Designing a minibinder against an orphan protein from Bermanella

The target is an orphan protein from Bermanella, possibly just one domain of it.

Target sequence: MQRVIWAMILFLIQASVHADFFSHKAPNKPSTAEIQSIFAQEFEQQLLFFLPFDFPIEIERTHATMAKALLPWVELGLINKKNTRFLAEKQMYGELREVSVGGYLYSLNQENPYVSEQGFFYGRPKLKSVLDVQQPTHINANYVTEVYLTWYVLDIPDWVQQVDLRHRKMRLLRRALESESKPFEERLYFKYQDGKWQLWDDEGRQTLF

Starting binder, 71 residues: MERLTLAEILEVLEALRDYPQLRRRFLRALRRGRYIYVDGRVYVYDDDGDSYFYYNFRFGRVYQKFFWDDD

Co-folded model of the target and the binder:
Amino acid sequence: MQRVIWAMILFLIQASVHADFFSHKAPNKPSTAEIQSIFAQEFEQQLLFFLPFDFPIEIERTHATMAKALLPWVELGLINKKNTRFLAEKQMYGELREVSVGGYLYSLNQENPYVSEQGFFYGRPKLKSVLDVQQPTHINANYVTEVYLTWYVLDIPDWVQQVDLRHRKMRLLRRALESESKPFEERLYFKYQDGKWQLWDDEGRQTLF
Amino acid sequence: MERLTLAEILEVLEALRDYPQLRRRFLRALRRGRYIYVDGRVYVYDDDGDSYFYYNFRFGRVYQKFFWDDD
């Protein structure tokens, strides 16, 4: 009985010192404004790109269905189409041969402001709401918190609504168009360092998607 | 099913120099072991399964095929 009392006293002393240490050093949660600022700095300047196909693409003139699928992208000015000849693999009289065929070369239109090597610009991330901010926890050398937030796609260019959004390849674009009313949910981790909150990068760079 | 040698890999990568998206797809397929090498051709499928490309070592060329046309 006496040994248990001493153990409890030592535990209470250690708990008191430990709690006092963390209480004096623990930062307040990041405010909504701080989270908005960090999100804007880290994500809202990013450009989102979409590619339906791996350009450049050579299509035989006889492949009417594929040429029809590519036509809307040509009409939007996102890709170029030009007449070309290329070598196609053909079975001729029981022999496999390369045969010169007429068709089209489809390539990214790098002169279009919406086009890059990554694809077609379709918007940028925008923070919508901060839903929950956890109490900071001491992890390694820093206080870290989890933020549960929503975001949506802003600055969606007109071409996005001009494609066939029913097609399964366009699922990402449909989701982007819906995102203001049905936003993406994200859990991001922030660290307190040097008197301010920032995105937690000790476990690698956090990304949306 | 065969495995690509380093020399064969470098040959395919050179043939893909003007196809940056296919080159990225080929490199990903190598890391994941998700390519098919049979009868002198190496095949790589897209993530959606709508299309593929192959390199024919006999002809030294890349060819693209699209299943989307058939639907």

The target's site includes a loop and strand running from Leu51 to Ile59, with acidic Asp54 among largely hydrophobic neighbors, and a helix bearing Met66 and Ala69. Nearby strands present Glu89 and Glu98, and another loop supplies His167 and Lys169.

All structures and binding effects here come from computer prediction, not laboratory measurement. Each trial applies swaps to the working design, the best binder so far, and is judged against it. Swaps always name binder residues.

Trial 1. The swaps are p.Phe59Arg + p.Trp68Tyr, both in loops. Phe59 lies against target Glu89, Leu96, Arg97 and Glu98, and Trp68 against target Phe53, Ala69 and His167. The variant is predicted to match the working design, which stays. Arg59 forms a salt bridge with target Glu89 and a hydrogen bond to the Leu96 backbone, while Tyr68 shifts to target Thr65. The new polar contacts may offset lost aromatic packing.

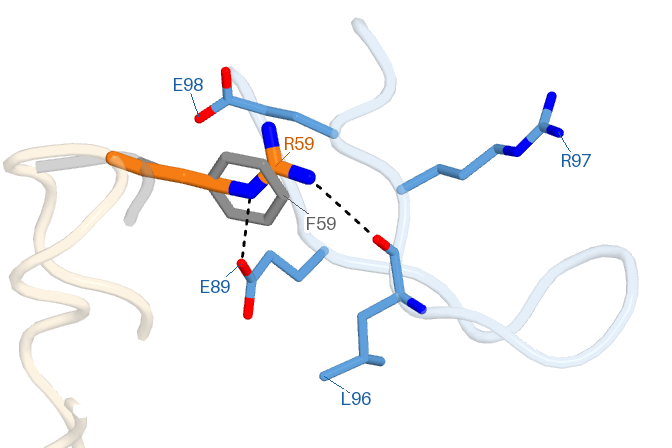
p.Phe59Arg beside target Glu89, Leu96, Arg97 and Glu98, with the old side chain gray, the new one orange and target residues blue. These views use one predicted model apiece and draw its polar contacts as dashes; the text goes by what most predictions agree on, which may be fewer bonds.

Trial 2. Next is p.Tyr19Phe + p.Arg25Lys. Loop residue Tyr19 rests on target Pro56, and Arg25, in helix 2, pairs with target Asp54. If the binder takes on these swaps, engagement will likely be preserved, and neither is kept. Both contacts survive, suggesting that a ring and a positive charge suffice at these respective positions.

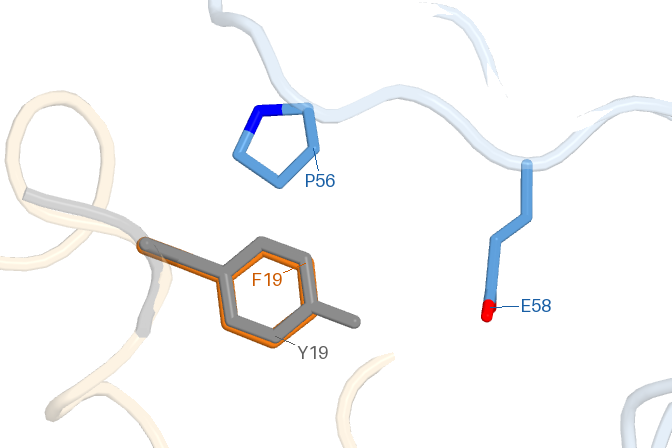
p.Tyr19Phe near target Pro56 and Glu58.

Trial 3. In p.Gln21Gly + p.Trp68Tyr, the Trp68 swap joins one in helix 2, where Gln21 touches target Leu51 and Asp54 and hydrogen-bonds to the Glu117 backbone. With these changes, the binder should bind equally well, so the working design stays. Gly21 only grazes target Asp54, and Tyr68 settles on target Thr65 and Met66. The Gln21 contacts seem dispensable here.

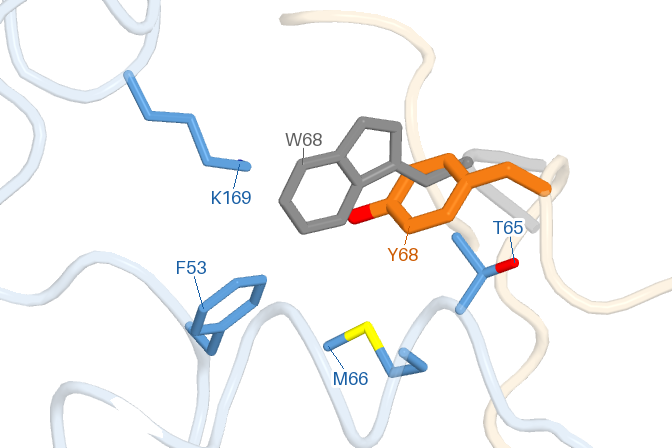
p.Trp68Tyr with target Phe53, Thr65, Met66 and Lys169, the old binder laid onto the new pose.

Trial 4. The pair p.Phe59Tyr + p.Phe66Met alters the ring beside target Leu96 and strand 4's Phe66, which nestles against target Ile57, Ile59 and Met66. The predicted binding verdict is worsened, and the pair is dropped. No reliable placement emerges, so new contacts are unknown. Flexible methionine may fill the hydrophobic patch less well, or the tyrosine hydroxyl may fit poorly.

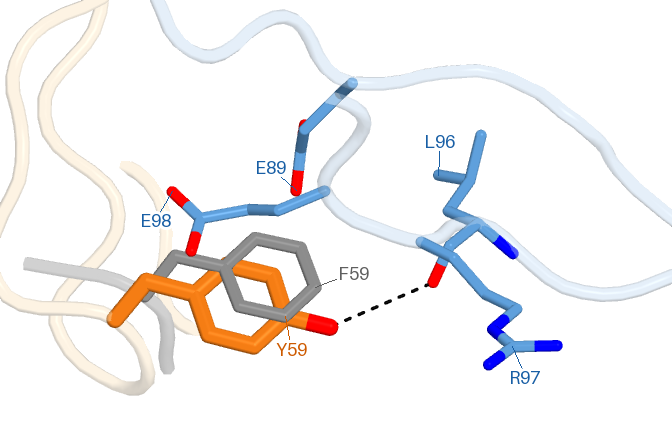
p.Phe59Tyr with target Glu89, Leu96, Arg97 and Glu98.

Trial 5. Both p.Gln64Leu + p.Phe66Tyr fall in strand 4. Gln64 hydrogen-bonds to the backbone of target Asp54, and Phe66 covers the hydrophobic patch. The complex is expected to form less readily, and the swaps are discarded. The modelled pose is uncertain. Burying a hydroxyl among nonpolar side chains could be costly, though Leu64 may share the blame.

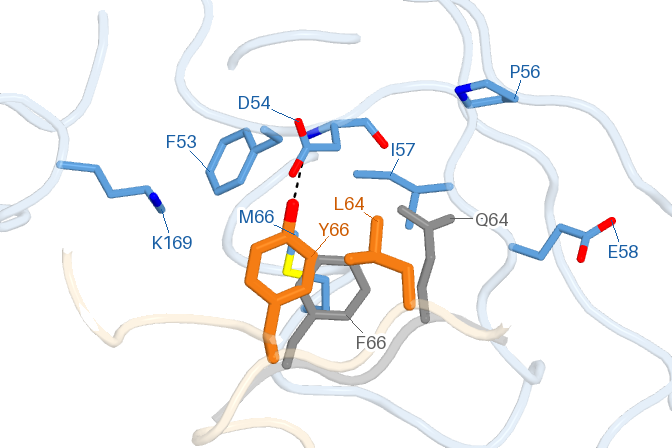
p.Phe66Tyr and p.Gln64Leu amid target Phe53, Asp54, Pro56, Ile57, Glu58, Met66 and Lys169.

Trial 6. With p.Gln64Phe + p.Trp68Phe, phenylalanine replaces both the glutamine bonded to target Asp54 and the tryptophan against target Phe53, Ala69 and His167. Contact with the target should weaken, so the working design stands. The variant finds no dependable pose. Phenylalanine lacks tryptophan's breadth and the polar group that tyrosine also offers, which might matter at 68, but the two effects cannot be separated.

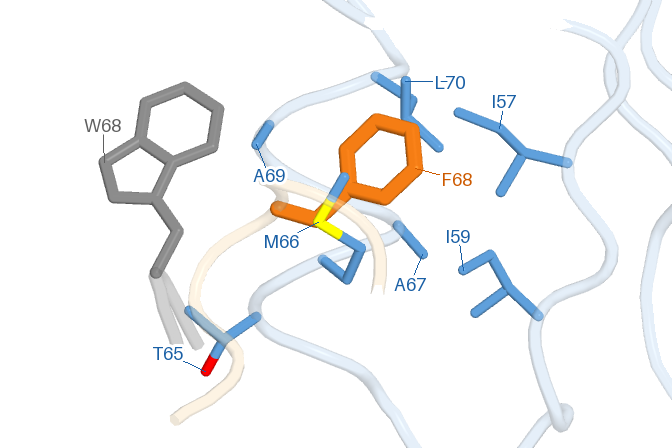
p.Trp68Phe near target Ile57, Ile59, Thr65, Met66, Ala69 and Leu70, the variant laid onto the earlier design's pose.

Trial 7. Here p.Gln21Gly + p.Gln64Arg replaces two glutamines that both contact target Asp54. The variant is computed to match the working design and is not adopted. Gly21 again makes little contact, while Arg64 hydrogen-bonds to the backbones of target Asp54 and Pro56. A long hydrogen-bond donor can apparently take over glutamine's role.

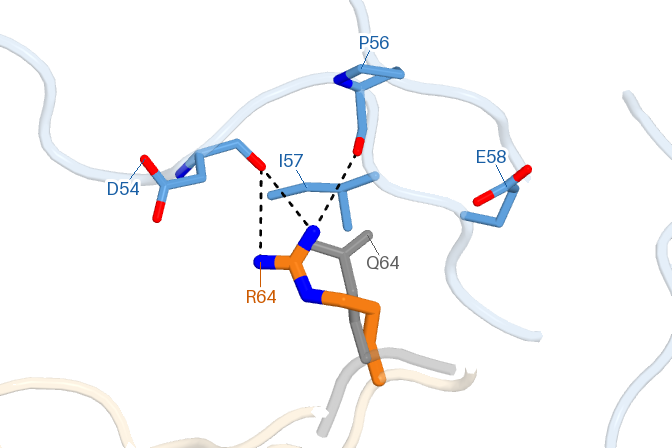
p.Gln64Arg alongside target Asp54, Pro56, Ile57 and Glu58.

Trial 8. The swaps p.Phe59Tyr + p.Tyr63Arg involve the ring near target Leu96 and strand 4's Tyr63, which lies over target Ala88 and Glu89 and hydrogen-bonds to Glu98. Engagement will likely be impaired, and both are rejected. The binder's position is unresolved. Arginine would complement the glutamates but may not replace a flat ring's packing, and Tyr59 is also suspect.

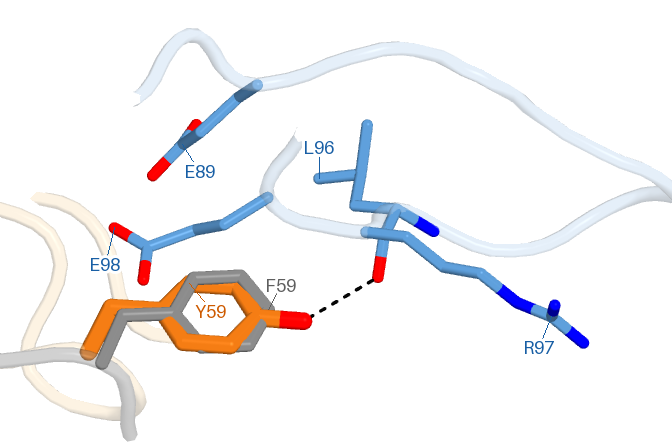
p.Phe59Tyr facing target Glu89, Leu96, Arg97 and Glu98.

Trial 9. In p.Tyr19Ala + p.Phe59Tyr, the ring on target Pro56 shrinks to a methyl group, and the ring near target Leu96 gains a hydroxyl. The binder is predicted to bind worse, so neither swap stays. No trustworthy pose results. Alanine probably covers the proline poorly, yet Tyr59 recurs in losing pairs and could account for the loss itself.

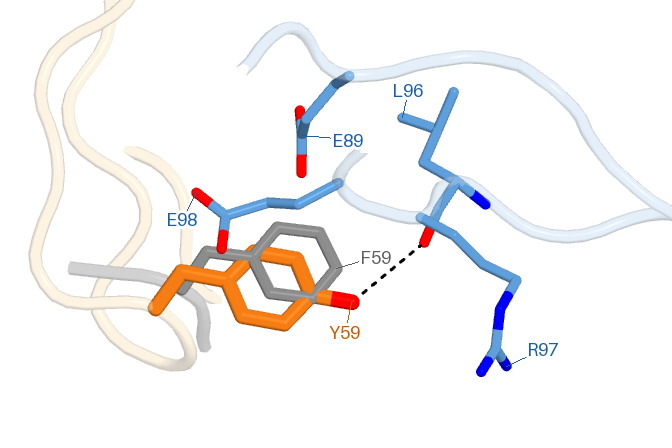
p.Phe59Tyr next to target Glu89, Leu96, Arg97 and Glu98.

Trial 10. Now p.Gln64Glu + p.Asp69Thr changes the glutamine bonded to target Asp54 and a loop aspartate with no lasting target contact. The computed verdict on binding is worsened, and the pair is set aside. The binding geometry is unclear. Glutamate cannot donate glutamine's hydrogen bond and may be repelled by target Asp54 and Glu58.

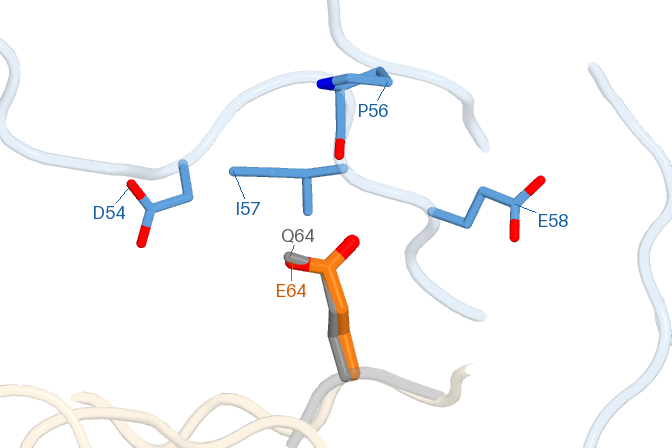
p.Gln64Glu among target Asp54, Pro56, Ile57 and Glu58.

Trial 11. The pair p.Arg41Tyr + p.Asn56Lys concerns target Glu89, which forms a salt bridge with Arg41 of strand 2 and a hydrogen bond with Asn56 of strand 3. The complex should form less readily, leaving the working design in place. No convincing arrangement is found. Lysine supplies a replacement charge, but this network probably depends on geometry too.

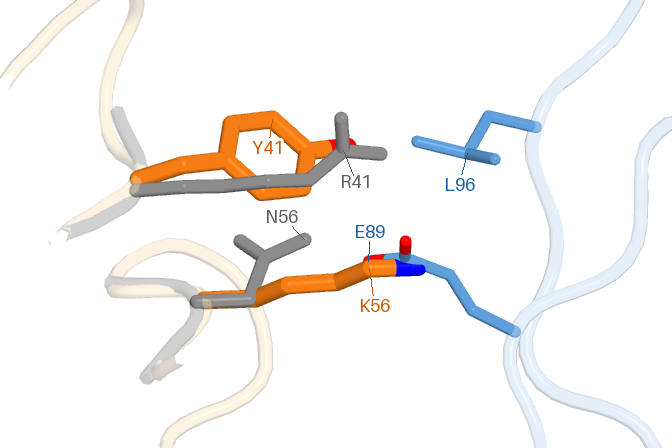
p.Asn56Lys and p.Arg41Tyr near target Glu89 and Leu96, the variant laid onto the earlier design's pose.

Trial 12. With p.Asp46Asn + p.Asp48Asn, two loop charges are neutralized. Asp46 brushes target Lys169, and Asp48 forms a salt bridge with it. Contact should persist at about the same strength, and the swaps are not kept. Asn46 has no steady partner, Asn48 merely skims the lysine, and binder Asp50 loses its bridge to target Arg168. These charge pairs seem to contribute little, perhaps because water competes for them.

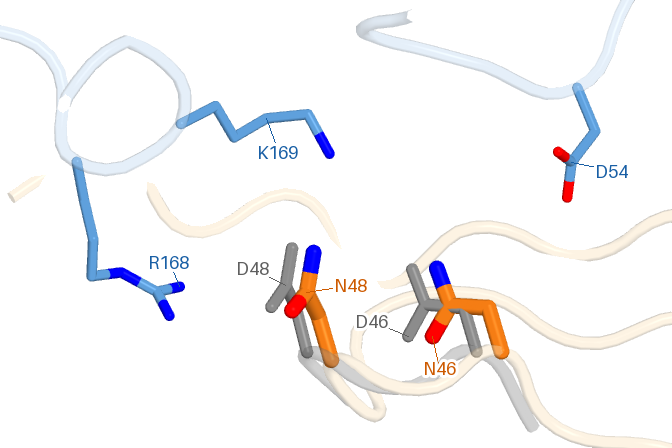
p.Asp48Asn and p.Asp46Asn with target Asp54, Arg168 and Lys169.

Trial 13. The swaps p.Phe59Trp + p.Phe66Leu enlarge the ring near target Leu96 and remove the one against target Ile57, Ile59 and Met66. The variant is predicted to underperform the working design and is dropped. Its pose cannot be trusted. Tryptophan may fit awkwardly, or leucine may underfill the patch, so hydrophobicity alone seems insufficient.

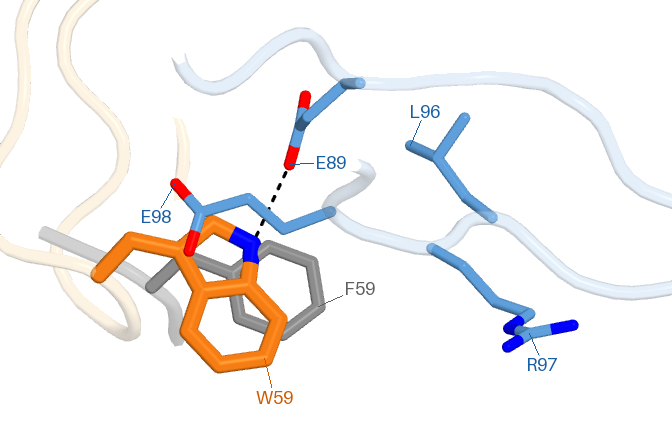
p.Phe59Trp beside target Glu89, Leu96, Arg97 and Glu98.

Trial 14. In p.Tyr43Phe + p.Asp69Ala, neither original residue, in strand 2 and a loop respectively, holds a steady target contact. Engagement will likely be preserved, and the working design remains. Phe43 stays off the interface, and binder Ala69 lightly touches target Thr65 and Met66, apparently too little to matter.

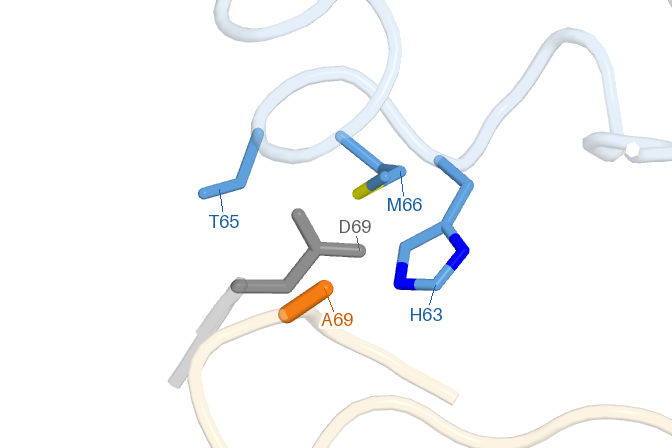
p.Asp69Ala near target His63, Thr65 and Met66.

Trial 15. Next, p.Gln64Phe + p.Asp69Ala replaces the glutamine bonded to target Asp54 and the aspartate without a steady partner. The binder is predicted to bind far better and becomes the working design. Phe64 lies against target Pro56 and Glu58, and its backbone hydrogen-bonds to that of Glu58, as between paired strands. Binder Asp50 gains contact with target Phe53, and binder Asp46 with target Asp54, while Gln21 trades its Glu117 hydrogen bond for one to Asp54.

Since binder Ala69 makes no steady contact, the ring and strand pairing are the likelier cause. Still, Phe64 is never tested alone and lost alongside Phe68, so its benefit may require Trp68, Ala69 or both.

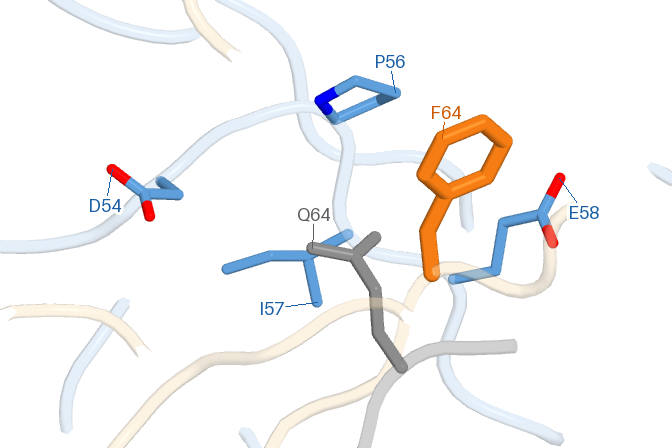
p.Gln64Phe with target Asp54, Pro56, Ile57 and Glu58.

Trial 16. The pair p.Phe59Arg + p.Trp68Tyr returns on the new working design. Phe59 keeps its earlier partners, while Trp68 touches target Lys169 as well as Phe53, Ala69 and His167. The predicted binding verdict is greatly worsened, and the pair is rejected. No credible pose remains. Swaps tolerated in trial 1 are costly here, perhaps because the revised interface depends more on one or both original rings.

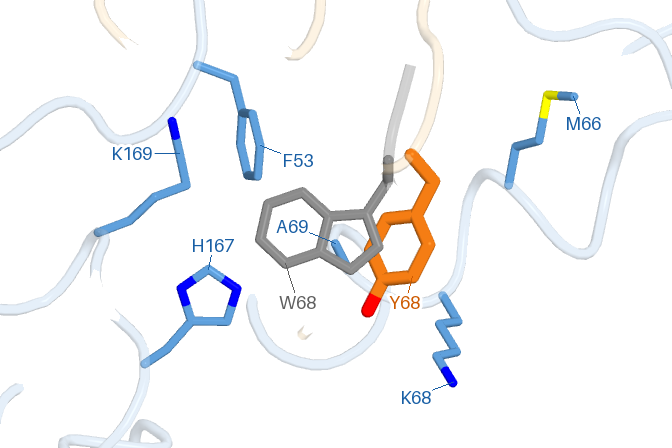
p.Trp68Tyr amid target Phe53, Met66, Lys68, Ala69, His167 and Lys169.

Trial 17. The swaps are p.Leu27Arg + p.Asp46Asn. Leu27, in helix 2, has no regular target partner, while Asp46 now rests against target Asp54. The complex should form more readily, and both swaps enter the working design. Arg27 makes no steady contact, and Asn46 brushes target Pro52, Phe53, Asp54 and Lys169. Neutralizing Asp46 plausibly relieves repulsion from Asp54, a contact absent in trial 12, though an indirect effect of Arg27 is possible.

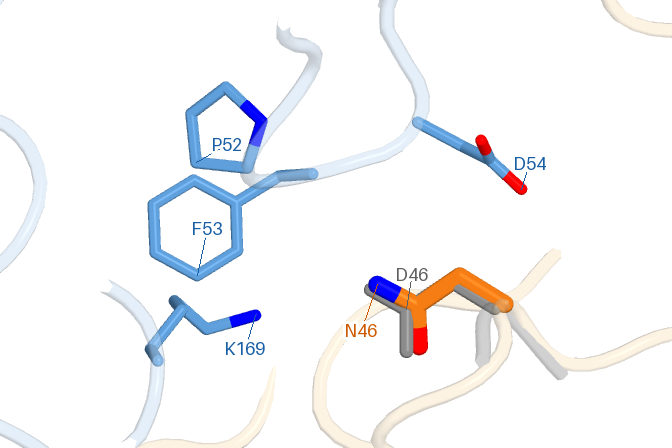
p.Asp46Asn near target Pro52, Phe53, Asp54 and Lys169.

Trial 18. With p.Asp48Tyr + p.Trp68Tyr, tyrosine replaces the aspartate paired with target Lys169 and the tryptophan against target Phe53, Ala69, His167 and Lys169. Contact should weaken, so the working design stays. Tyr48 leans on the lysine without a salt bridge, and Tyr68 only grazes target Met66. Losing the broad tryptophan contact probably hurts, although the lost charge may contribute.

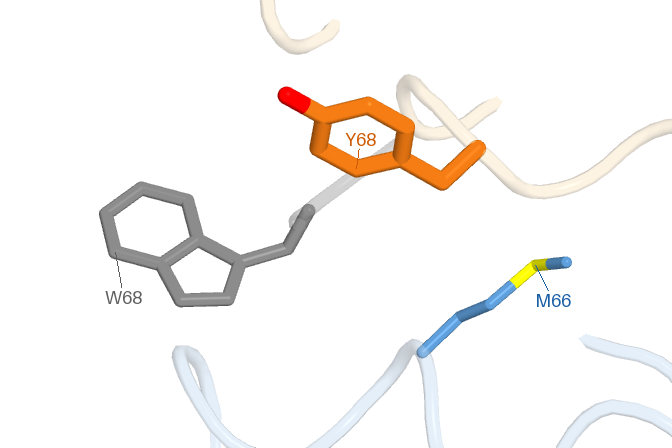
p.Trp68Tyr with target Met66, the old binder laid onto the new pose.

The best design overall is that of trial 17, carrying p.Leu27Arg + p.Asp46Asn + p.Gln64Phe + p.Asp69Ala. It is predicted to bind far better than the start, with a confidently modelled interface.

Final sequence: MERLTLAEILEVLEALRDYPQLRRRFRRALRRGRYIYVDGRVYVYNDDGDSYFYYNFRFGRVYFKFFWADD

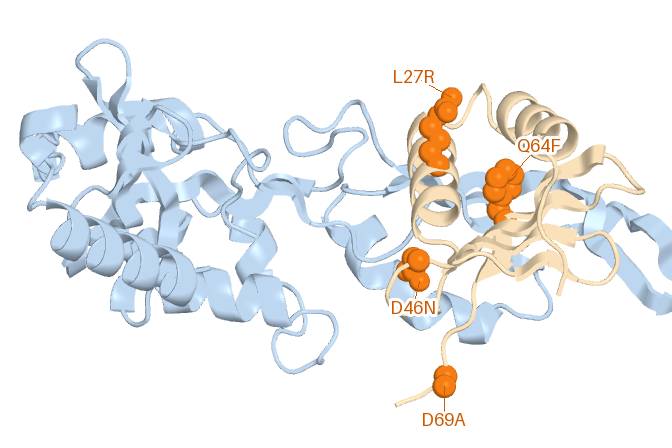
The whole final complex, with the target pale blue, the binder pale orange and side chains that differ from the start as orange spheres.

What does this target want? The predictions favor an aromatic face along binder strand 4 and its flanking loops. Phe64 covers target Pro56 and pairs its backbone with Glu58. Phe66 meets target Phe53, Ile57, Ile59, Met66, Ala69 and Leu70, with the broad ring of Trp68 alongside. Phe59 and Tyr63 cover the strands bearing target Glu89 and Glu98, and a ring at binder position 19, tyrosine or phenylalanine, suits target Pro56.

Around that face, the predictions favor positive charges and hydrogen-bond donors opposite the target's acids: binder Arg41, Tyr54 and Asn56 at Glu89, Arg61 at Glu98, Arg24 at Glu117, and arginine or lysine at 25 facing Asp54. Binder Asp48 and Asp50 complement target Lys169, though these charge pairs seem less decisive.

The predictions disfavor acidic side chains at binder positions 46 and 64 when they lie close to target Asp54, disruption of the Glu89 network, and replacing Phe59, Phe66 or Trp68 once Phe64 is present. Because every swap comes with a partner, these single-position preferences remain inferences.